The starting design is a 79-residue helical minibinder that lies against its target, a P27 family phage terminase small subunit from Bacillaceae, mainly along its first helix.

Target sequence: MRVSDINKLRQELLKEYENDALKRAYVERYISFLKIDKKCDTDINKNGTMIWIVNGSQRFAKTNPAVTTKLEIAKKLERLEHLIGIAAEPEAPPPKEEKKNKRKSSLI

Starting binder sequence: GLSRKQELKFKVLALRFPSYVKFQQPGVSDSSIQAALEELRPLFEELSHTPEGFKEFKAKKEAIAASLIAAAAAAADDD

Predicted complex (target, then binder):
């Protein structure tokens, strides 16, 4: 994922919602989070998922903050995709009926 | 044809899929990811219009991602 690809997506989304100020605001926020997500990937690729901290004779491992940020951003990206109307999942159908309406006792 | 919204939805998937795969297995090549996206595109066009079809699409996407991850993990061990 390159920054040029993210900028291209931004322009396409803004064109799609030219007359919808609310969705355009959601698009800008979505794009901002995508750019942060890319920076997290770059950090993780360079530094790994764990960071060692040395304190005298002791050393501690902690999660790379970029991993934590990326997990938090994933939730925000998913919600913004829904608010913009670009979530991949289609609208659910009406509630389906369960098989429990028919009697099972006739088999026993 | 594909609606404008479905085109945008696949573009979002195509943008995020490399990150999704490489987060699990950094050794997966860009060329294998691109080939997987070319396989996923017609599946998305066929399956993404209904909740039932989308469940099948998700399963196929996950299977393709798992195959890429496993192949790259095996190649790393063979070195």
């Amino acid at each position: 994922m390159r920054v040029s690809d993210i900028n291209k997506l931004r322009q396409e989304l803004l064109k799609e919602y030219e007359n919808d100020a609310l969705k355009r605001a959601y698009v800008e926020r979505y794009i901002s989070f995508l750019k942060i997500d890319k920076k997290c990937d770059t950090d993780i690729n360079k530094n790994g998922t764990m960071i060692w901290i040395v304190n005298g004779s002791q050393r501690f491992a902690k999660t790379n903050p970029a991993v934590t940020t990326k997990l938090e951003i994933a939730k925000k990206l998913e919600r913004l995709e829904h608010l913009i109307g670009i979530a991949a999942e289609p609208e659910a159908p009406p509630p389906k009926e369960e098989k429990k309406n028919k009697r099972k006792s006739s088999l026993i | 044809g594909l609606s404008r919204k479905q085109e945008l939805k696949f573009k979002v998937l195509a943008l995020r899929f490399p990150s999704y795969v490489k987060f699990q297995q950094p050794g997966v090549s860009d060329s294998s990811i691109q080939a997987a996206l070319e396989e996923l595109r017609p599946l998305f066009e066929e399956l993404s219009h209904t909740p039932e079809g989308f469940k099948e699409f998700k399963a196929k996407k996950e299977a393709i991602a798992a195959s890429l991850i496993a192949a790259a993990a095996a190649a790393a061990d063979d070195d």

At one end of that helix, binder Arg4 and Lys11 form salt bridges with target glutamates. In the middle, binder Val12 and Leu15 meet hydrophobic side chains, and Arg16 pairs with target Glu81. Farther along, binder Ser19 makes hydrogen bonds and Phe23 rests on target Ile44 and Val67. The binder's third helix touches the target loop around Pro90.

All structures and binding outcomes here are predicted by computation, and none has been measured. Each variant is compared with the baseline, the best design up to that point.

What does K11M/H49K do to the starting design? Binder Lys11 forms a salt bridge with target Glu12, while His49 only grazes target Pro90. The variant ranks about the same, and neither mutation is kept. Met11 lies against target Lys8, Leu9 and Glu12, and Lys49 stays at the fringe. The new packing may make up for the lost charge pair.

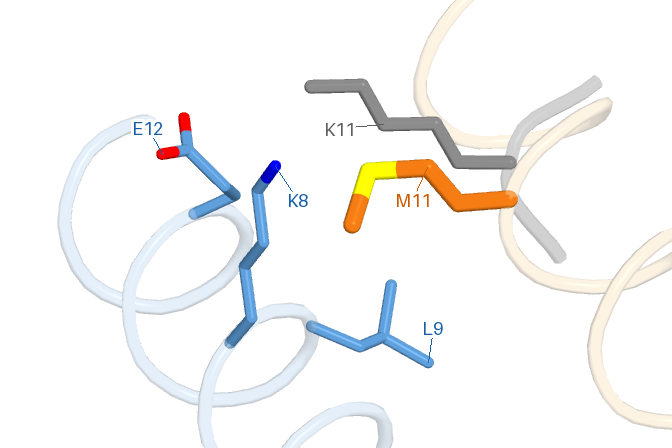
K11M beside target Lys8, Leu9 and Glu12, with the old side chain in gray, the new one in orange and target residues in blue. Each close-up shows one of several predicted models, with close polar atoms joined by dashes; the text goes by what most predictions agree on, which may be fewer bonds.

How does G1S/S32D fare? Neither binder Gly1 nor Ser32 has a lasting contact with the target. The ranking is essentially unchanged, so the baseline stays. Ser1 and Asp32 also sit clear of the target, which probably explains why they matter so little.

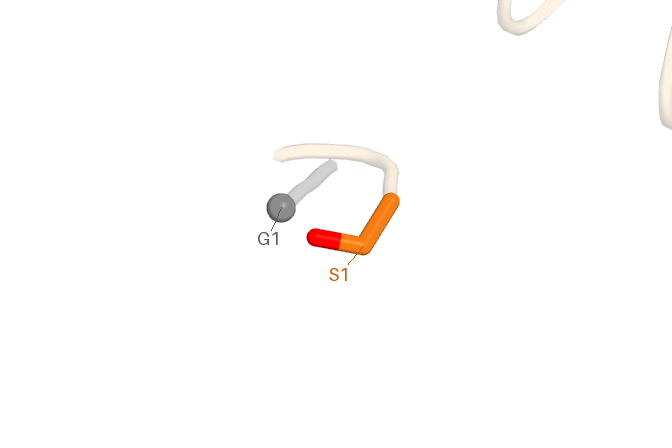
G1S, with the old binder laid onto the new pose and no target residue near enough to draw.

What happens with K11M/L15I? Binder Lys11 again gives up its pairing with target Glu12, and Leu15 starts out against target Met1, Asp5 and Ile6. This variant ranks higher and becomes the baseline. Met11 packs as it did before, while Ile15 touches target Asp5, Ile6 and Leu9. Since K11M brought no gain alongside H49K, the likelier contributor is Ile15, whose branched hydrocarbon may fit this nonpolar patch more closely.

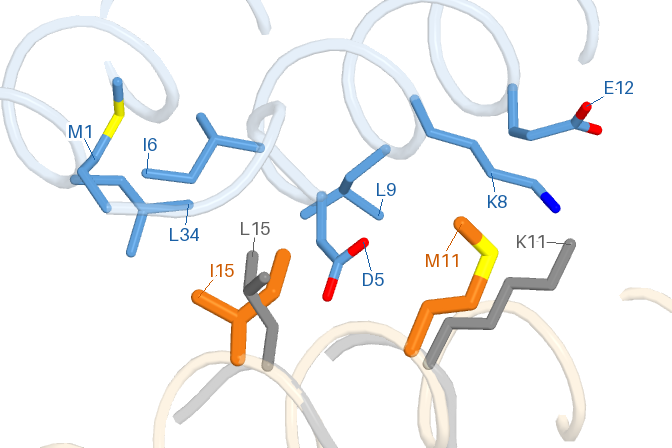
L15I and K11M among target Met1, Asp5, Ile6, Lys8, Leu9 and Glu12.

Where does K9Y/F44Y land? Binder Lys9 lies on target Ile86 and Ala87 and hydrogen-bonds to the Ala87 backbone, whereas Phe44 is off the interface. The pair ranks higher, and both mutations carry forward. Tyr9 only brushes the same loop residues and Tyr44 makes no steady contact, so their own contacts do not explain the gain. Elsewhere, binder Ser19 adds a hydrogen bond to target Asp37, Arg16 packs against Glu81, and Phe23 reaches Lys70, suggesting that the helix settles a little differently.

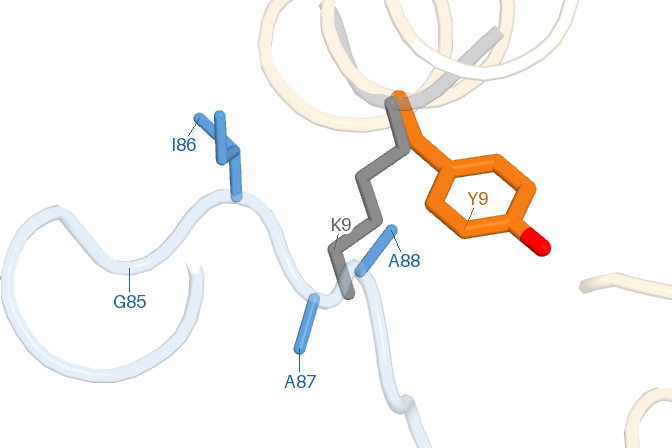
K9Y next to target Gly85, Ile86, Ala87 and Ala88.

What follows from R16Y/S19P? Binder Arg16 lies against target Leu77 and forms a salt bridge with Glu81, and Ser19 hydrogen-bonds to target Asp37, Asp41 and Lys70. The result ranks far lower, with no reliable placement of the binder on the target. Tyrosine lacks the positive charge, while proline removes the hydroxyl and tends to disrupt a helix. Either change could be responsible.

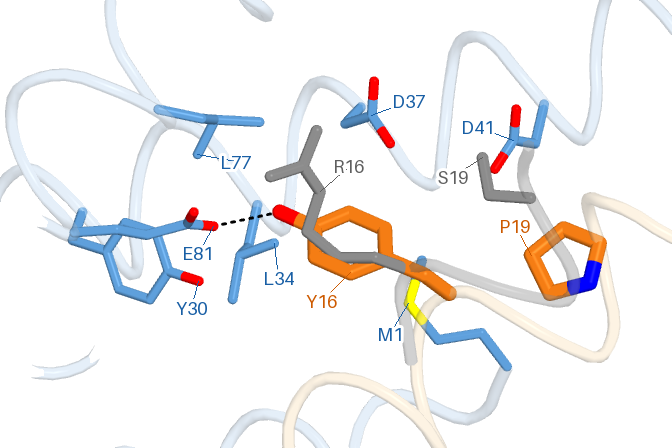
R16Y and S19P with target Asp37, Asp41, Leu77 and Glu81 among the surrounding residues.

How does V12L/I15T compare? Binder Val12 touches target Leu9, and Ile15 covers Met1, Asp5, Ile6 and Leu9 in the baseline. It ranks much lower and is dropped. Leu12 reaches target Tyr30, Glu81 and Ile86, while Thr15 retains only Met1 and Leu9, and binder Met11 loses target Lys8. The longer leucine may crowd the interface, and threonine puts a hydroxyl where hydrocarbon seems to fit, but the two effects cannot be separated.

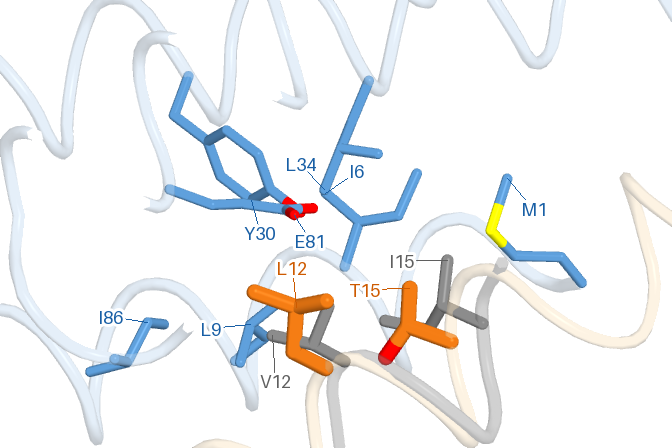
I15T and V12L near target Met1, Ile6, Leu9, Tyr30, Glu81 and Ile86.

What is the effect of R4K/F54K? Binder Arg4 forms salt bridges with target Glu12 and Glu16 and hydrogen-bonds to the Glu12 backbone, though it sits near the like-charged Lys15. Binder Phe54 rests on target Glu89 and Pro90. The variant ranks lower, leaving the baseline in place. Lys4 keeps only the salt bridge to Glu12, and Lys54 touches only Pro90. Arginine's broad guanidinium group and phenylalanine's flat ring each appear to engage more of the target than lysine does.

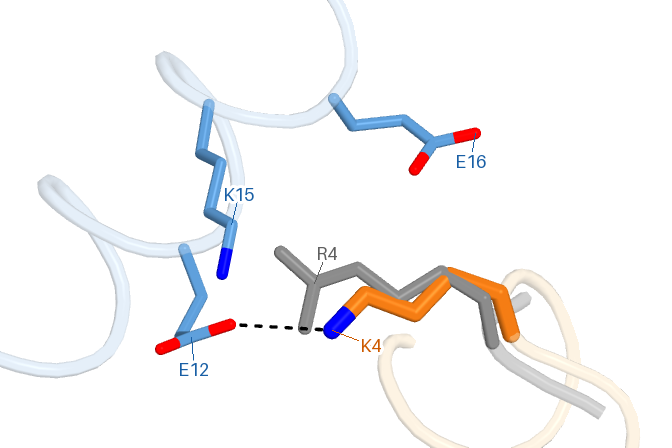
R4K beside target Glu12, Lys15 and Glu16.

What comes of R16K/F23G? Binder Arg16 spans target Leu77 and Glu81, and the Phe23 ring sits on target Ile44, Val67, Lys70 and Leu71. This combination ranks far lower, and the binder shifts position. Lys16 preserves the salt bridge to Glu81 but loses the packing, while Gly23 has no steady contact. Removing the ring probably leaves a hydrophobic patch uncovered, and glycine may also loosen the helix.

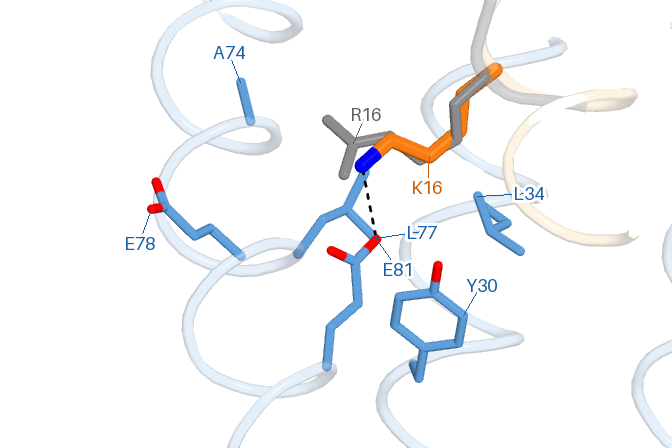
R16K among target Tyr30, Leu34, Leu77, Glu78 and Glu81.

And F23M/P51G? Binder Phe23 covers the patch around target Ile44 and Val67, while Pro51, in the third helix, touches target Glu91. Here too the variant ranks far lower, with the binder displaced. Met23 reaches only target Lys70, and Gly51 loses touch with the target. A flexible hydrophobic chain seems a poor substitute for a broad, rigid ring, although the loss of the proline may contribute.

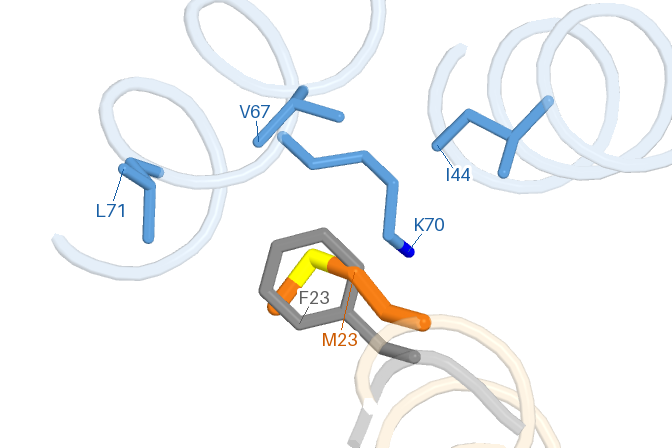
F23M facing target Ile44, Val67, Lys70 and Leu71.

How does the design respond to R16I/P51M? Binder Arg16 supplies both packing on target Leu77 and a charge partner for Glu81, and Pro51 meets target Glu91. The variant ranks far below the baseline, and its pose moves. Ile16 makes no lasting contact, and Met51 just skims target Pro90. Isoleucine is short and uncharged, so it presumably cannot do either of the arginine's jobs.

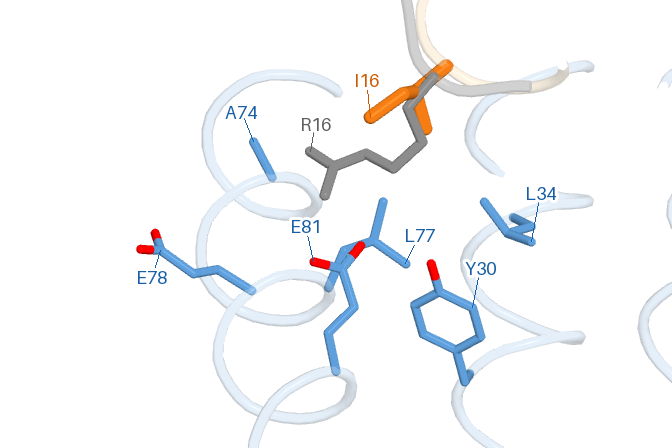
R16I with target Leu34, Leu77 and Glu81 among its neighbors.

What about Y9L/S48Y? Binder Tyr9 lightly touches target Ile86 and Ala87, and Ser48 has no steady partner. The pair ranks lower and is set aside. Leu9 packs against Ile86 and Tyr48 grazes target Ala87 and Ala88, but the binder shifts and its Arg16 no longer packs against target Glu81. Added contact at the loop may come at the cost of a better seating for the main helix.

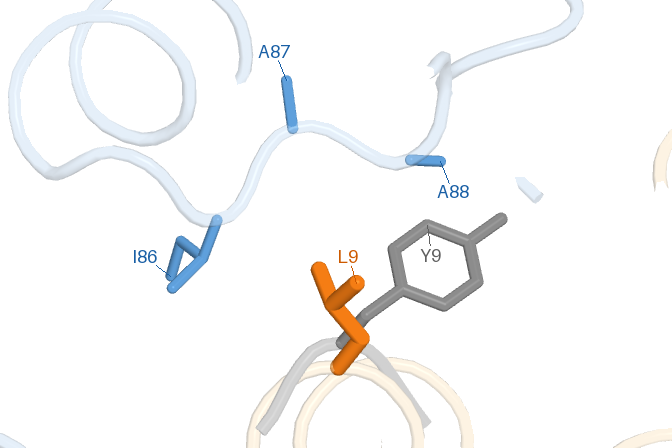
Y9L beside target Ile86, Ala87 and Ala88.

Where does V12E/S48R rank? Binder Val12 sits against target Leu9, while Ser48 stands apart from the target. It ranks far lower, and no convincing bound arrangement emerges. With no contacts to read, the reason is uncertain. A glutamate at binder position 12 would put negative charge in a largely nonpolar space near target Glu81, which is likely to be costly.

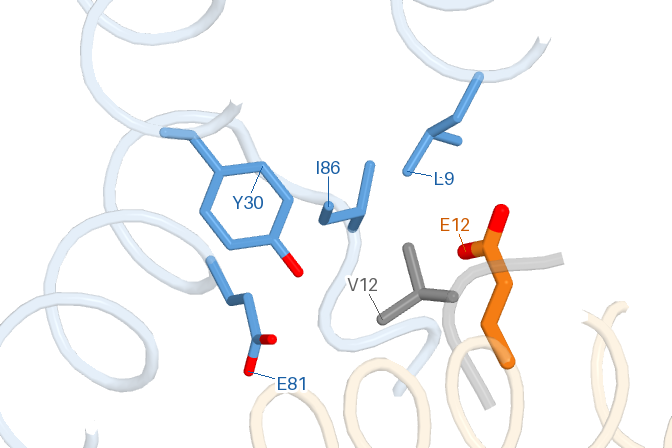
V12E, laid onto the earlier design's pose, near target Leu9, Tyr30, Glu81 and Ile86.

What does K5Q/R16K bring? Binder Lys5 makes only glancing contact with target Glu16, Tyr17 and Gly85, and Arg16 holds its place on Leu77 and Glu81. The variant ranks much lower, again with a shifted pose. Gln5 remains peripheral, now also brushing target Ile86, and Lys16 keeps the salt bridge without the packing. Both variants carrying R16K fall sharply, which suggests that charge alone is not enough here, though neither tests it singly.

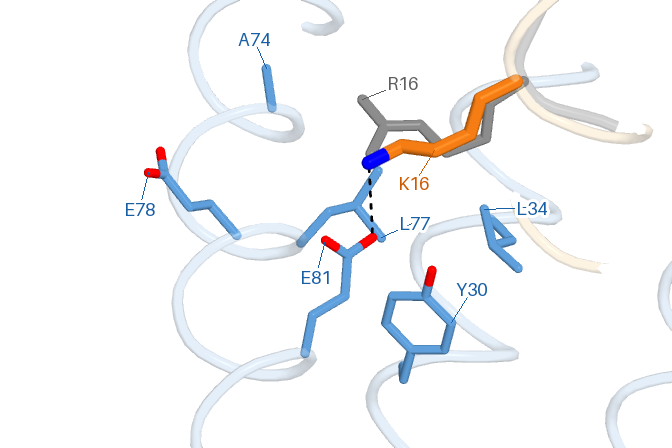
R16K near target Leu77, Glu78 and Glu81.

How does R4F/F23I turn out? Binder Arg4 pairs with target Glu12 and Glu16, and Phe23 lies on Ile44, Val67, Lys70 and Leu71 at the other end of the interface. This one ranks far lower, and the prediction cannot settle on a pose. Phenylalanine cannot form salt bridges, and isoleucine offers less reach and surface than the ring, so both ends of the helix may be weakened at once.

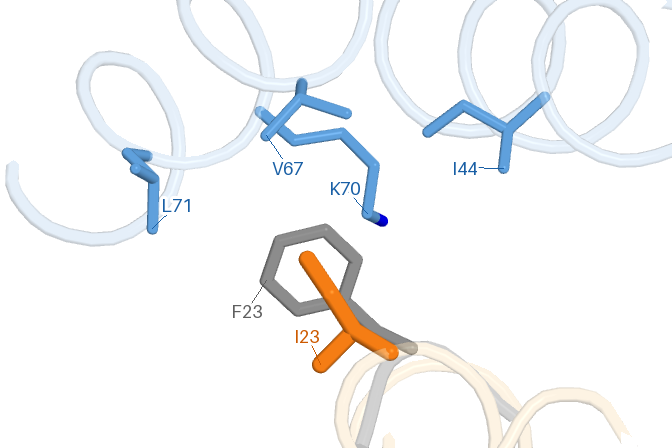
F23I, laid onto the earlier design's pose, facing target Ile44, Val67, Lys70 and Leu71.

What results from V12A/A59K? Binder Val12 touches target Leu9, and Ala59 makes no steady contact. The variant ranks higher and takes over as the baseline. Ala12 now meets target Tyr30, while Lys59 stays off the interface. Binder Lys5, Tyr9 and Phe54 gain packing on target Tyr17, Ile86 and Ala87, respectively. In exchange, binder Arg4 loses its Glu16 salt bridge and its backbone hydrogen bond, and Arg16 its packing on Glu81. A small, helix-favoring alanine may let the surfaces nest more closely, in keeping with the leucine and glutamate results, though an indirect effect of Lys59 is possible.

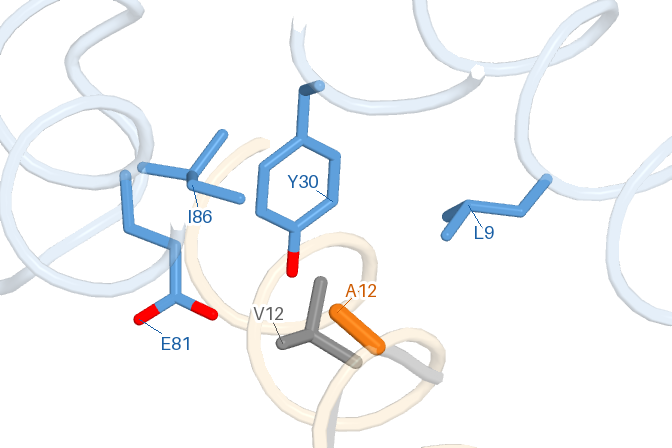
V12A among target Leu9, Tyr30, Glu81 and Ile86.

What happens with K5M/Y9K? Binder Lys5 now rests on target Glu16 and Tyr17, and Tyr9 on Ile86 and Ala87. The variant ranks far lower, so the baseline holds. Met5 keeps only Glu16, while Lys9 still touches both loop residues. Binder Arg4 regains its salt bridge to target Glu16, Ile15 reaches Leu34 and Pro18 meets Met1, but Ala12 loses Tyr30, and Pro51 and Phe54 lose contacts with the target loop. The helix may have rolled into a less favorable fit, through either mutation or both.

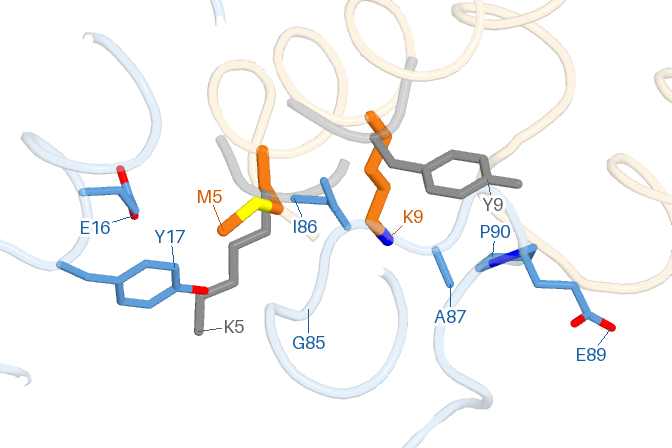
Y9K and K5M near target Glu16, Tyr17, Ile86 and Ala87.

The best design overall carries K9Y/K11M/V12A/L15I/F44Y/A59K. It ranks far higher than the start, and its interface is predicted with confidence.

Final binder sequence: GLSRKQELYFMALAIRFPSYVKFQQPGVSDSSIQAALEELRPLYEELSHTPEGFKEFKKKKEAIAASLIAAAAAAADDD

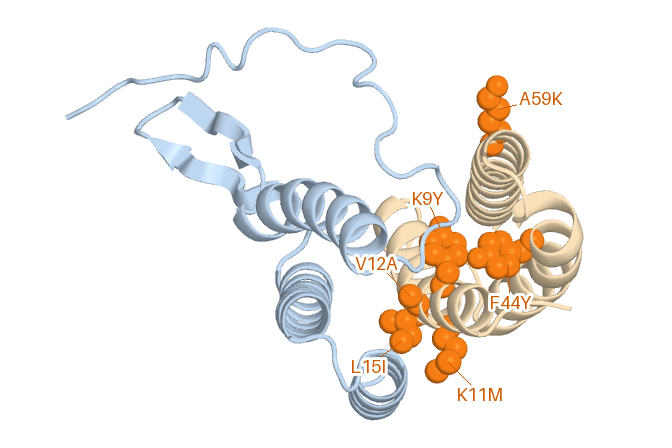
The whole final complex, with the target in pale blue, the binder in pale orange and side chains that differ from the start as orange spheres.

Against this target, the predictions favor a helix with a compact nonpolar center. Binder position 12 does best with a small side chain facing target Tyr30, and position 15 with isoleucine against Met1, Ile6 and Leu9. Binder Leu8 and Met11 extend the packing toward target Glu12 and Leu13.

Around that center, they favor binder Arg16, lying along target Leu34 and Leu77 to reach Glu81, and Ser19, hydrogen-bonding to Asp37, Asp41 and Lys70. One end of the helix calls for an aromatic ring at position 23, over target Ile44, Val67 and Leu71. The other suits Arg4 and Lys5 near target Glu12, Glu16 and Tyr17. Binder Tyr9, Pro51 and Phe54 cover the target loop from Ile86 to Pro90, and Lys58 pairs with target Glu78 and Glu89.

The predictions argue against added bulk or negative charge at binder position 12, a polar residue at 15, proline at 19, and replacing Arg16 or Phe23, even with a residue of similar character. Because the mutations come in pairs, these preferences are inferences, best supported where several variants agree.